# Mutating a nanobody against an Archaeoglobus CpXC protein

The target is a CpXC domain-containing protein from Archaeoglobus, possibly a single domain of it.

Target sequence: MSLPVRVKIKCPGCGEWFETGYWASINLMVEPLSEEDVEERITHQCSHCGKKIVLPPDLLVTSEEWLIFEADREQEKIEIEFLD

Starting nanobody, numbered sequentially like the target: DVQLVESGGGLVQPGGSLRLSCAASGRLSILSRMGWFRQAPGKEREFVVAIRLLGSTVDAVSLEGRFTISRDNAKNTVYLQINSLRPEDTAVYYCASRGWSVRAPPTEPENYDYWGQGTLVTVSS

Predicted complex (target, then binder):
């Protein structure tokens, strides 16, 4: 999917919830992106304190492998709410 | 939580090669943001090489390309290949992971959340 979904994330730096776009899946075999483009999609900046956090998709598909990050998000206790 | 265990250190002769391993107990995604550091006696911990999310690498220019990072996600393991070893490469080598909160260059130790206990590489003089 080339469009993000609306979410709120609780900032680990200041504790405030901020709204951002989240890509649950990034498939480089369908949508070729540079590494810089992928990094931009998974980096989120808190609107309250400016802290940047990395929140990868649940699934990243490359030419060599499928990387699944869903469990890692849960283990790091990333608090996220889907708005749509 | 996440534990990183380095292995593969030992005594080698100058000009030799050595391959270090860093096994992770835990999440696969931590391997996408890994780095290697080293610390010689009496010196500060210094950056060696790091691997980015998509597999591209950043290495310390002063090491002249002699150090290569790679990973095997199926085994939750990251490797450091050290070539053309010199006596000044004698150090304890550490692998480290940046976790999810990454705001600064991969070259700084304070930007890494998880660390192994280290493995000693000794290059005879």
């Amino acid at each position: 999917m080339s469009l993000p979904v609306r979410v709120k994330i609780k900032c680990p730096g200041c504790g405030e919830w901020f709204e951002t776009g989240y890509w649950a899946s990034i498939n480089l075999m369908v949508e070729p992106l540079s590494e810089e483009d992928v990094e931009e999609r998974i980096t989120h900046q808190c609107s309250h304190c400016g802290k940047k956090i990395v929140l990868p998709p649940d699934l990243l598909v490359t030419s060599e492998e499928w990387l699944i990050f869903e469990a890692d998000r849960e283990q790091e206790k990333i608090e996220i709410e889907f708005l749509d | 939580d996440v534990q990183l265990v380095e292995s593969g250190g030992g005594l080698v002769q100058p000009g030799g090669s050595l391959r270090l391993s860093c096994a992770a107990s835990g999440r696969l995604s931590i391997l996408s943001r890994m780095g290697w550091f080293r610390q010689a006696p009496g010196k500060e911990r210094e950056f060696v090489v790091a691997i980015r999310l998509l597999g591209s690498t950043v290495d310390a220019v002063s090491l002249e390309g002699r150090f290569t990072i790679s990973r095997d996600n199926a085994k939750n393991t990251v490797y450091l290949q050290i070539n053309s070893l010199r006596p000044e490469d004698t150090a304890v080598y550490y692998c480290a992971s940046r976790g999810w909160s990454v705001r600064a260059p991969p070259t700084e130790p304070e930007n890494y959340d998880y660390w192994g206990q280290g493995t000693l590489v000794t290059v005879s003089s």

All structures and binding effects described here are inferred by computation, and none is measured.

## CDR3 and its neighboring loops

Leu53→Pro + Trp100→Met is predicted to make binding weaker. In the starting binder, Leu53 of CDR2 rests on target Leu60, while Trp100 of CDR3 pairs its backbone with target Val54 and covers Pro56, Phe69 and Glu76. The mutant has no reliable pose, perhaps because proline constrains the loop or methionine cannot replace a broad ring.

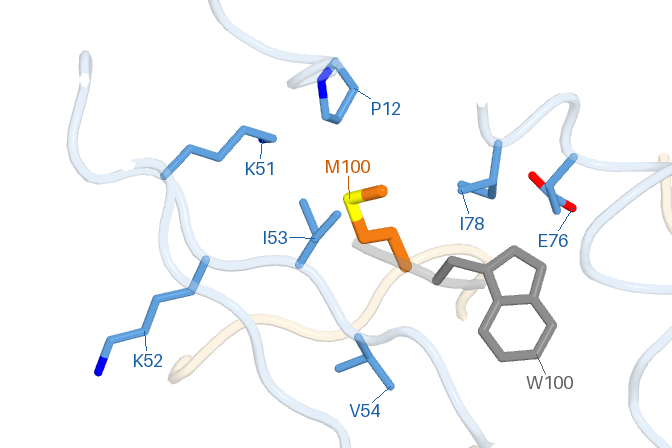
Trp100→Met overlaid on the earlier pose near target Val54 and Glu76, with the old side chain gray, the new orange and target residues blue. Dashes in these pictures mark polar contacts in a single prediction; the text goes by what most predictions agree on, which may be fewer bonds.

The computed effect of Val102→Tyr + Arg103→Ser + Asn111→Asp on binding is strongly favorable. Tyr102 packs against target Lys51, where valine only grazed the strand. Ser103 keeps contact with target Lys52 and adds backbone pairing; removing arginine may also relieve repulsion from that lysine. Asp111 makes no lasting contact. This mutant becomes the incumbent, the design on which further mutations are made.

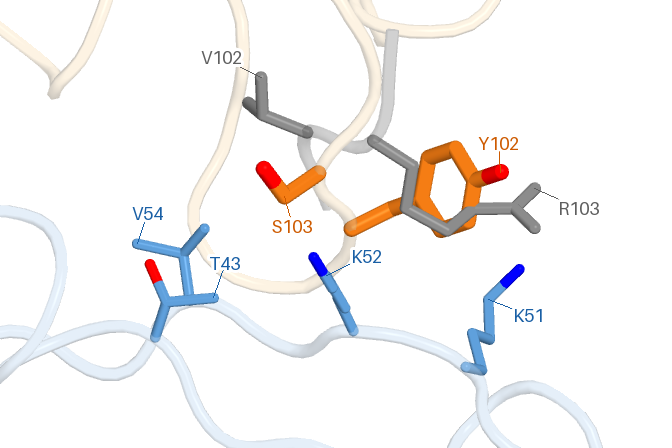
Arg103→Ser and Val102→Tyr beside target Lys51, Lys52 and Val54.

Carrying Arg52→Gly + Tyr102→Val + Ser103→Arg, the binder is expected to be far weaker than the incumbent. It gives up the recent CDR3 contacts along with the salt bridges from CDR2 Arg52 to target Glu36 and Glu39. No dependable pose emerges, and either loss could be responsible.

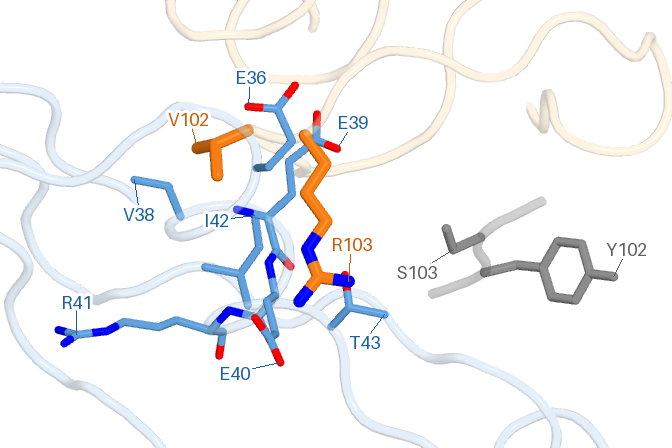
Tyr102→Val and Ser103→Arg overlaid on the earlier pose, with target Glu39, Ile42 and Thr43.

Arg27→Thr + Leu28→Phe + Tyr102→Phe makes the binder engage the target worse in the model. In CDR1, Thr27 gains a hydrogen bond to target Gln75, but Phe28 loses leucine's packing on target Asp72 and Glu76. Phe102 shifts from target Lys51 to Lys52 and Val54, taking over the backbone pairing from binder Ser103. The new contacts apparently do not repay the old.

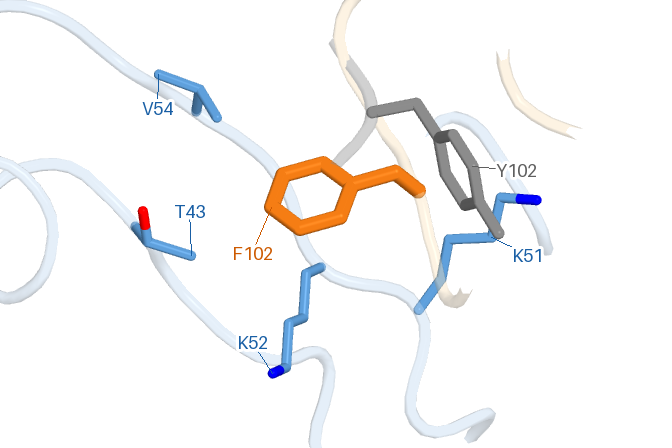
Tyr102→Phe near target Lys51, Lys52 and Val54.

## CDR2, the Glu35 helix and surrounding contacts

For Arg52→Ala + Leu54→Val, the predicted consequence is a large loss in complex formation, with no credible pose. Alanine cannot form salt bridges to the target's acidic helix, and valine may be too short to reach target Leu28, Glu35 and Val38 as binder Leu54 does.

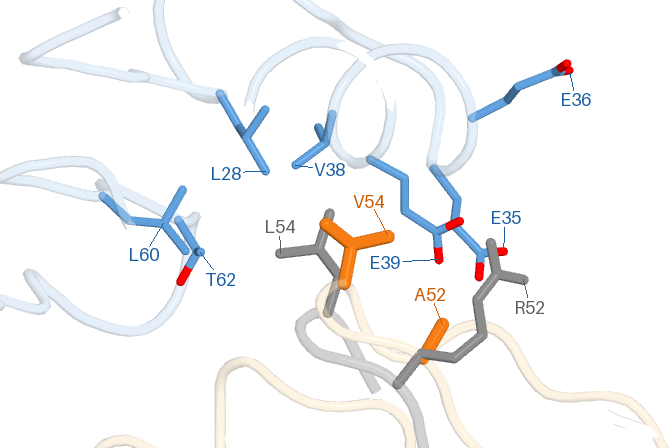
Leu54→Val and Arg52→Ala with target Leu28, Glu35, Glu36 and Glu39.

The Ile30→Val + Ser56→Asp + Ser101→Thr variant is predicted to be about as able to bind as the incumbent, which stays. Binder positions 30 and 101 have little contact before or after. Asp56 retains the backbone hydrogen bond to target Glu35 but trades serine's side-chain bond for packing against a like charge. A new hydrogen bond from binder Ser29 to target Asp72 may compensate.

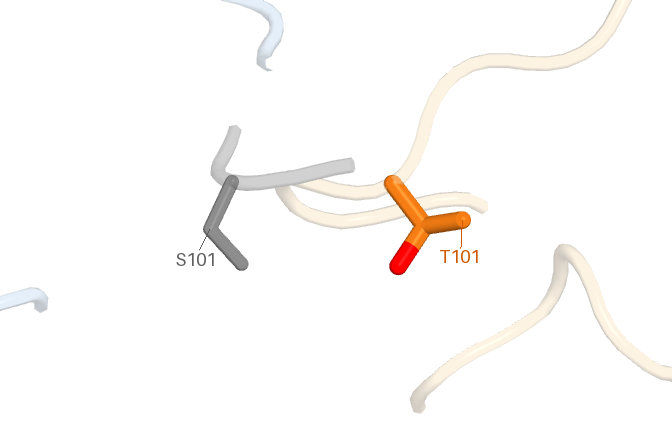
Ser101→Thr, with the old binder overlaid on the new pose and no target residue close enough to draw.

Ile30→Tyr + Leu54→Gly + Tyr114→Leu makes modelled binding much weaker, and the pose is uncertain. Glycine removes the side chain that meets target Leu28 and Val38, and leucine cannot keep the hydrogen bond from CDR3 Tyr114 to target Glu76. Tyr30 also adds bulk where isoleucine only brushed target Leu67 and Phe69.

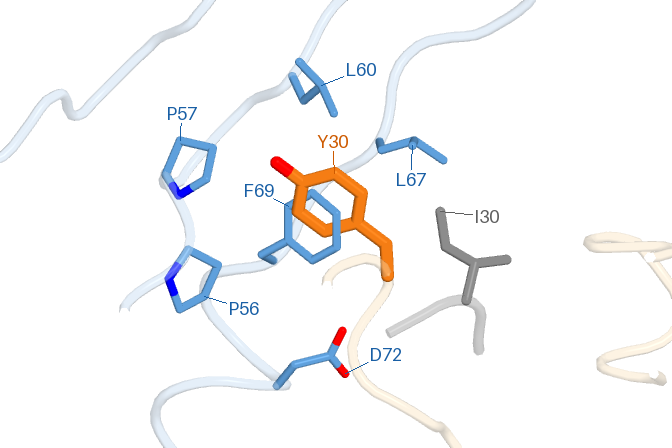
Ile30→Tyr overlaid on the earlier pose near target Leu67 and Phe69.

The predicted effect of Ile30→Leu + Leu53→Trp + Leu54→Ile on binding is severely detrimental. The exchanges at binder positions 30 and 54 preserve size, whereas tryptophan may crowd the spot where leucine meets target Leu60. Without a trustworthy pose, this remains conjecture.

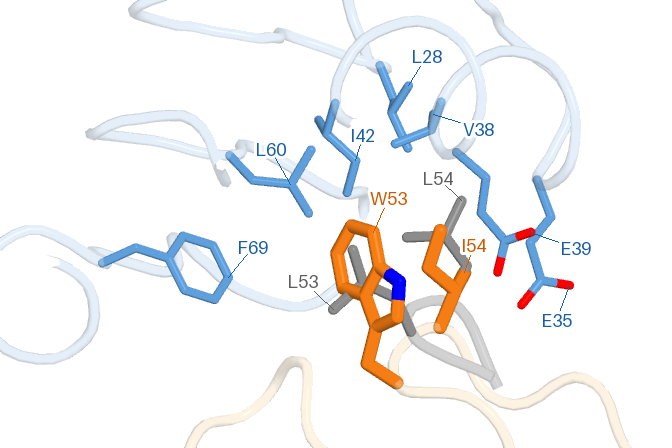
Leu53→Trp and Leu54→Ile with target Val38, Leu60 and Phe69.

With Leu28→His + Leu53→Gln + Tyr102→Lys, the binder is probably much weaker than the incumbent, according to a prediction that yields no firm pose. Histidine replaces leucine's packing on target Asp72 and Glu76, glutamine brings a polar group toward target Leu60, and Lys102 may be repelled by target Lys51.

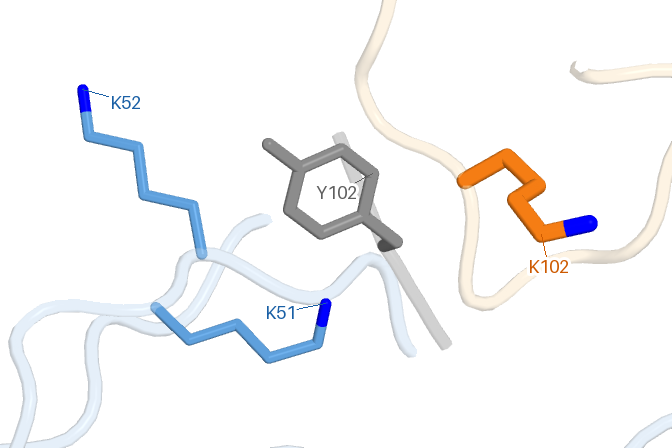
Tyr102→Lys beside target Lys51 and Lys52.

## The acidic patch and the Lys52 strand

Leu28→Lys + Leu54→Ile + Asp113→Ala is computed to make the binder hold the target better. Lys28 leaves leucine's former partners to form a salt bridge with target Glu65 and lie against Leu67, suiting both its charged tip and its aliphatic stem. Ile54 keeps leucine's contacts and adds target Leu60. Ala113 removes a negative charge and just reaches target Glu76. All three are carried forward, their separate contributions unknown.

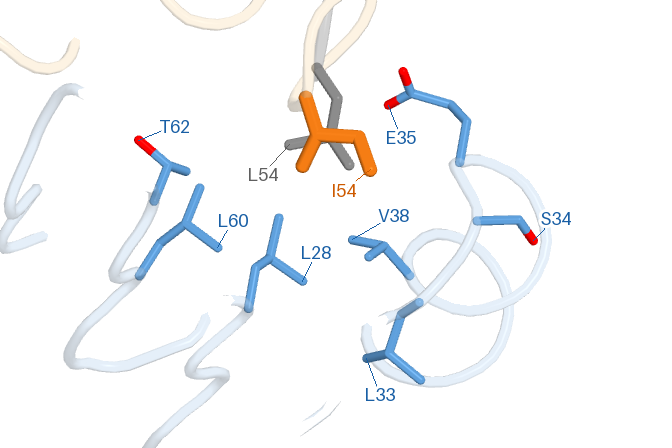
Leu54→Ile among target Leu28, Glu35, Val38 and Leu60.

For Tyr102→Val + Ser103→Tyr, the modelled consequence for complex formation is a gain. Val102 gives up tyrosine's hydrogen bonding to the backbone of target Pro12 and Gly13 but still touches Pro12 and Lys51. Tyr103 preserves backbone pairing with target Lys52 and extends its packing to Val54, suggesting that a ring is useful here. This mutant is the new incumbent.

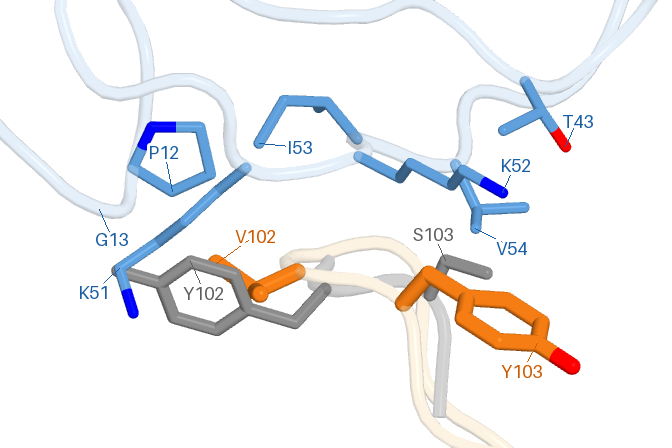
Tyr102→Val and Ser103→Tyr with target Pro12, Lys51, Lys52 and Val54.

The Ile54→Phe + Ser56→Gly variant is expected to leave the binder far less able to bind. Phe54 touches the same residues as isoleucine but loses its backbone hydrogen bond to target Glu35, and Gly56 lacks the hydroxyl that bonded to that glutamate. Binder Arg52 gains a salt bridge to it, but some CDR1 and CDR3 packing disappears.

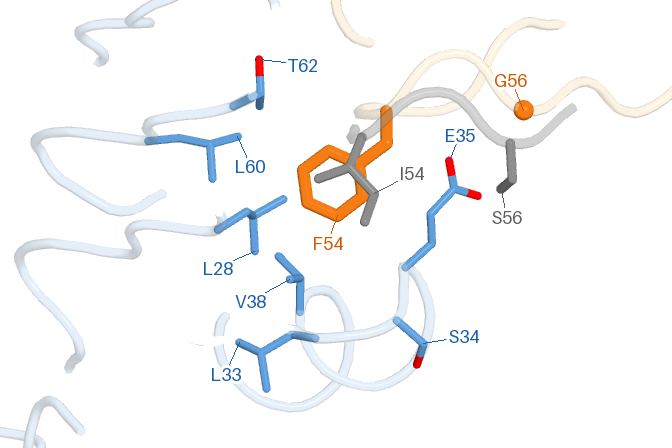
Ile54→Phe and Ser56→Gly near target Glu35, Val38 and Leu60.

Ser29→Asp + Gly99→Leu + Tyr114→Ile makes predicted binding much weaker. Asp29 replaces a hydrogen bond to target Asp72 with a close approach of like charges. Leu99 gains packing on target Glu76, but Ile114 cannot hydrogen-bond to it. The added packing seems a poor substitute for these polar contacts.

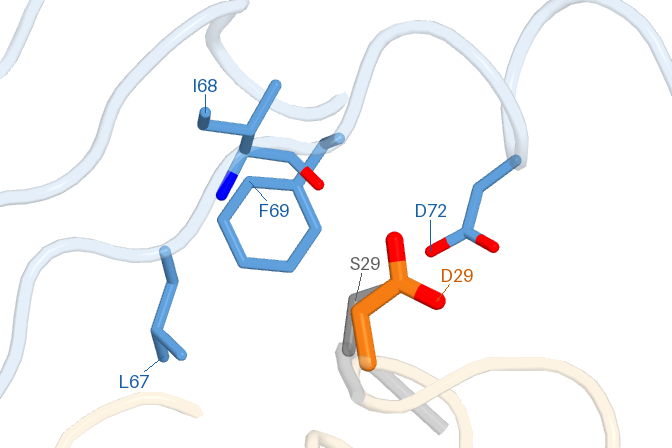
Ser29→Asp beside target Phe69 and Asp72.

## Hydrophobic packing and its polar rim

The modelled effect of Leu53→Met + Ser56→Thr + Val102→Ile on binding is strongly adverse. Met53 keeps target Leu60 but exchanges Val38 for Ile42, Thr56 loses the backbone bond to target Glu35, and Ile102 withdraws from target Pro12 and Lys51. Binder Arg27 also loses its salt bridge to target Asp72, so these conservative changes appear to disturb distant contacts.

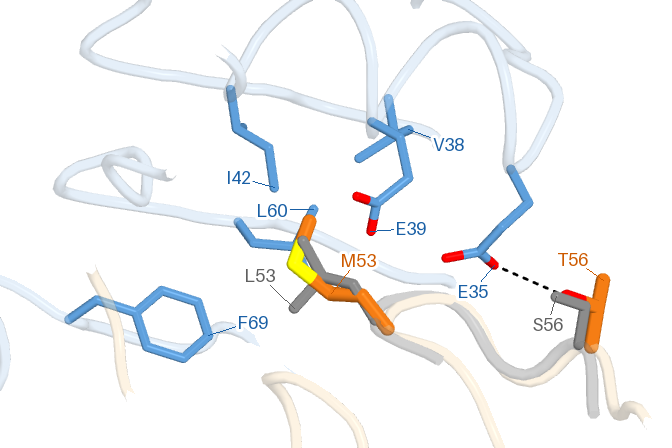
Leu53→Met and Ser56→Thr with target Glu35, Val38, Ile42 and Leu60.

Carrying Arg27→Glu + Ser101→Ile, the binder is predicted to be far weaker than the incumbent. Glu27 forfeits the salt bridge to target Asp72 and places a negative charge by an acidic helix. Ile101 keeps backbone pairing with target Val54 and gains packing on Pro12, Ile53 and Ile78, but binder Val102 loses its own, perhaps displaced by its larger neighbor.

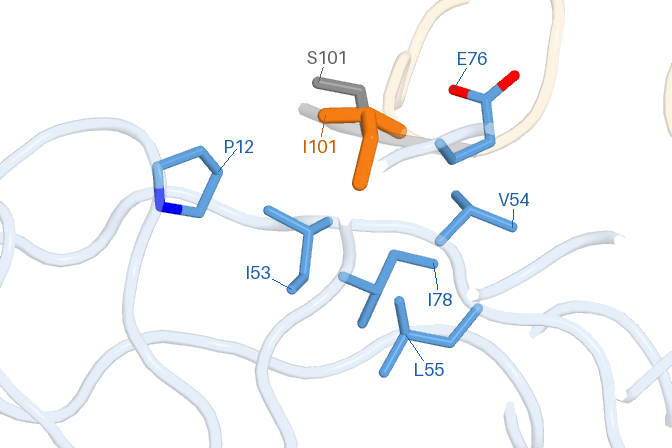
Ser101→Ile near target Pro12, Ile53 and Ile78.

Lys28→Leu + Ile54→Leu + Ser56→Gly makes the binder engage the target much worse in the prediction. The reversions surrender the salt bridge to target Glu65 and packing on Leu67 and Leu60. Gly56 loses its side-chain bond to target Glu35, and binder Gly55 its backbone bond, which suggests a loosened CDR2.

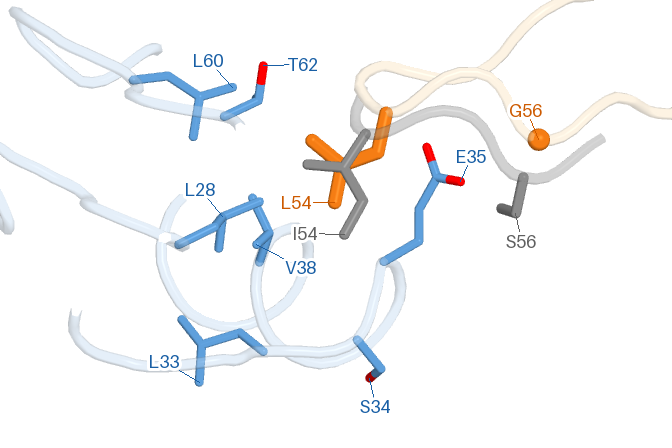
Ile54→Leu and Ser56→Gly near target Leu28, Glu35 and Leu60.

For Arg52→Gly + Asp111→Asn, the computed consequence for complex formation is a large loss. Gly52 cannot bridge to target Glu36, the pose shifts, and binder Lys28 parts from target Glu65. Since binder position 111 has no stable contact in either form, the missing arginine is the likelier cause.

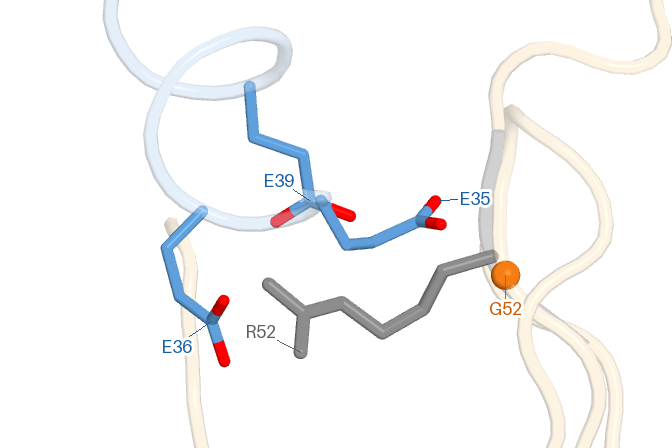
Arg52→Gly facing target Glu35, Glu36 and Glu39.

The Ser101→Phe + Tyr114→Phe variant is predicted to leave the binder less able to bind. Phe101 retains backbone pairing and settles against target Pro12, Ile53, Leu55 and Ile78. However, Phe114 lacks the hydroxyl that bonded to target Glu76, and binder Arg27 and Lys28 lose packing. Again, extra hydrophobic contact seems insufficient to offset losses elsewhere.

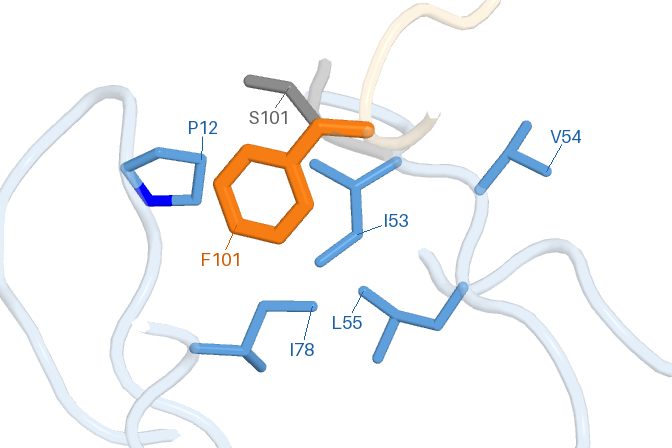
Ser101→Phe among target Pro12, Ile53, Leu55 and Ile78.

Leu53→Ala + Ile54→Leu + Gly99→Pro is expected to make binding much weaker. The CDR2 mutations would thin the packing on target Val38 and Leu60, while proline may distort CDR3 just before binder Trp100. No convincing pose is available to distinguish these explanations.

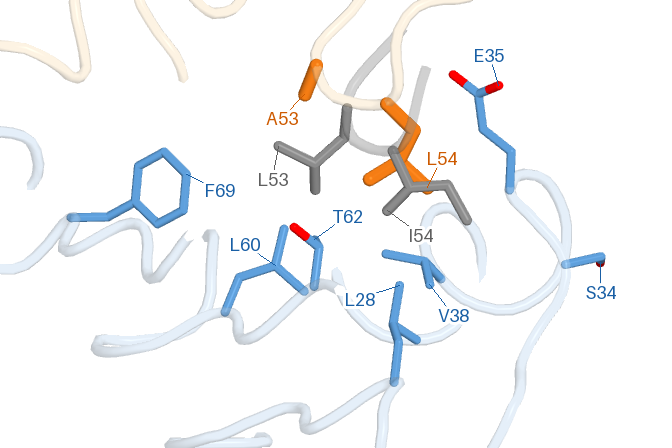
Ile54→Leu and Leu53→Ala with target Glu35, Val38 and Leu60.

## The interface as a whole

The best design is the incumbent established by Tyr102→Val + Ser103→Tyr. It differs from the start by Leu28→Lys + Leu54→Ile + Arg103→Tyr + Asn111→Asp + Asp113→Ala, and is predicted to bind far better, with a confidently modelled interface.

Final sequence: DVQLVESGGGLVQPGGSLRLSCAASGRKSILSRMGWFRQAPGKEREFVVAIRLIGSTVDAVSLEGRFTISRDNAKNTVYLQINSLRPEDTAVYYCASRGWSVYAPPTEPEDYAYWGQGTLVTVSS

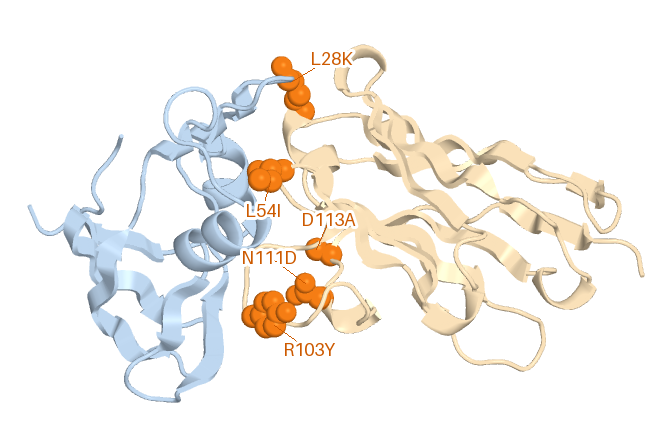
The final complex, with the target pale blue, the binder pale orange and side chains that differ from the start as orange spheres.

The predictions favor positive charge facing the target's acidic surfaces: binder Arg27 at target Asp72, Lys28 at Glu65 and Arg52 at Glu36. They favor medium aliphatic side chains, binder Leu53 and Ile54, against target Val38 and Leu60, with the CDR2 backbone holding target Glu35. Hydroxyls on binder Ser29, Ser56 and Tyr114 bond to target Asp72, Glu35 and Glu76, respectively. In CDR3, the preferred arrangement has Trp100 spread over target Val54, Pro56 and Phe69, a small residue at binder position 101, and Val102 and Tyr103 along the target's Lys51–Val54 strand, with backbone pairing.

The predictions disfavor removing binder Arg52 or Tyr114, replacing Leu53, putting glycine at 54 or 56, or adding bulk at 99 or 101. Acidic residues at binder positions 27 and 29 also accompany predicted losses, although aspartate at 56 appears tolerated. Because every mutant combines mutations, these preferences are inferences from recurring patterns and contacts.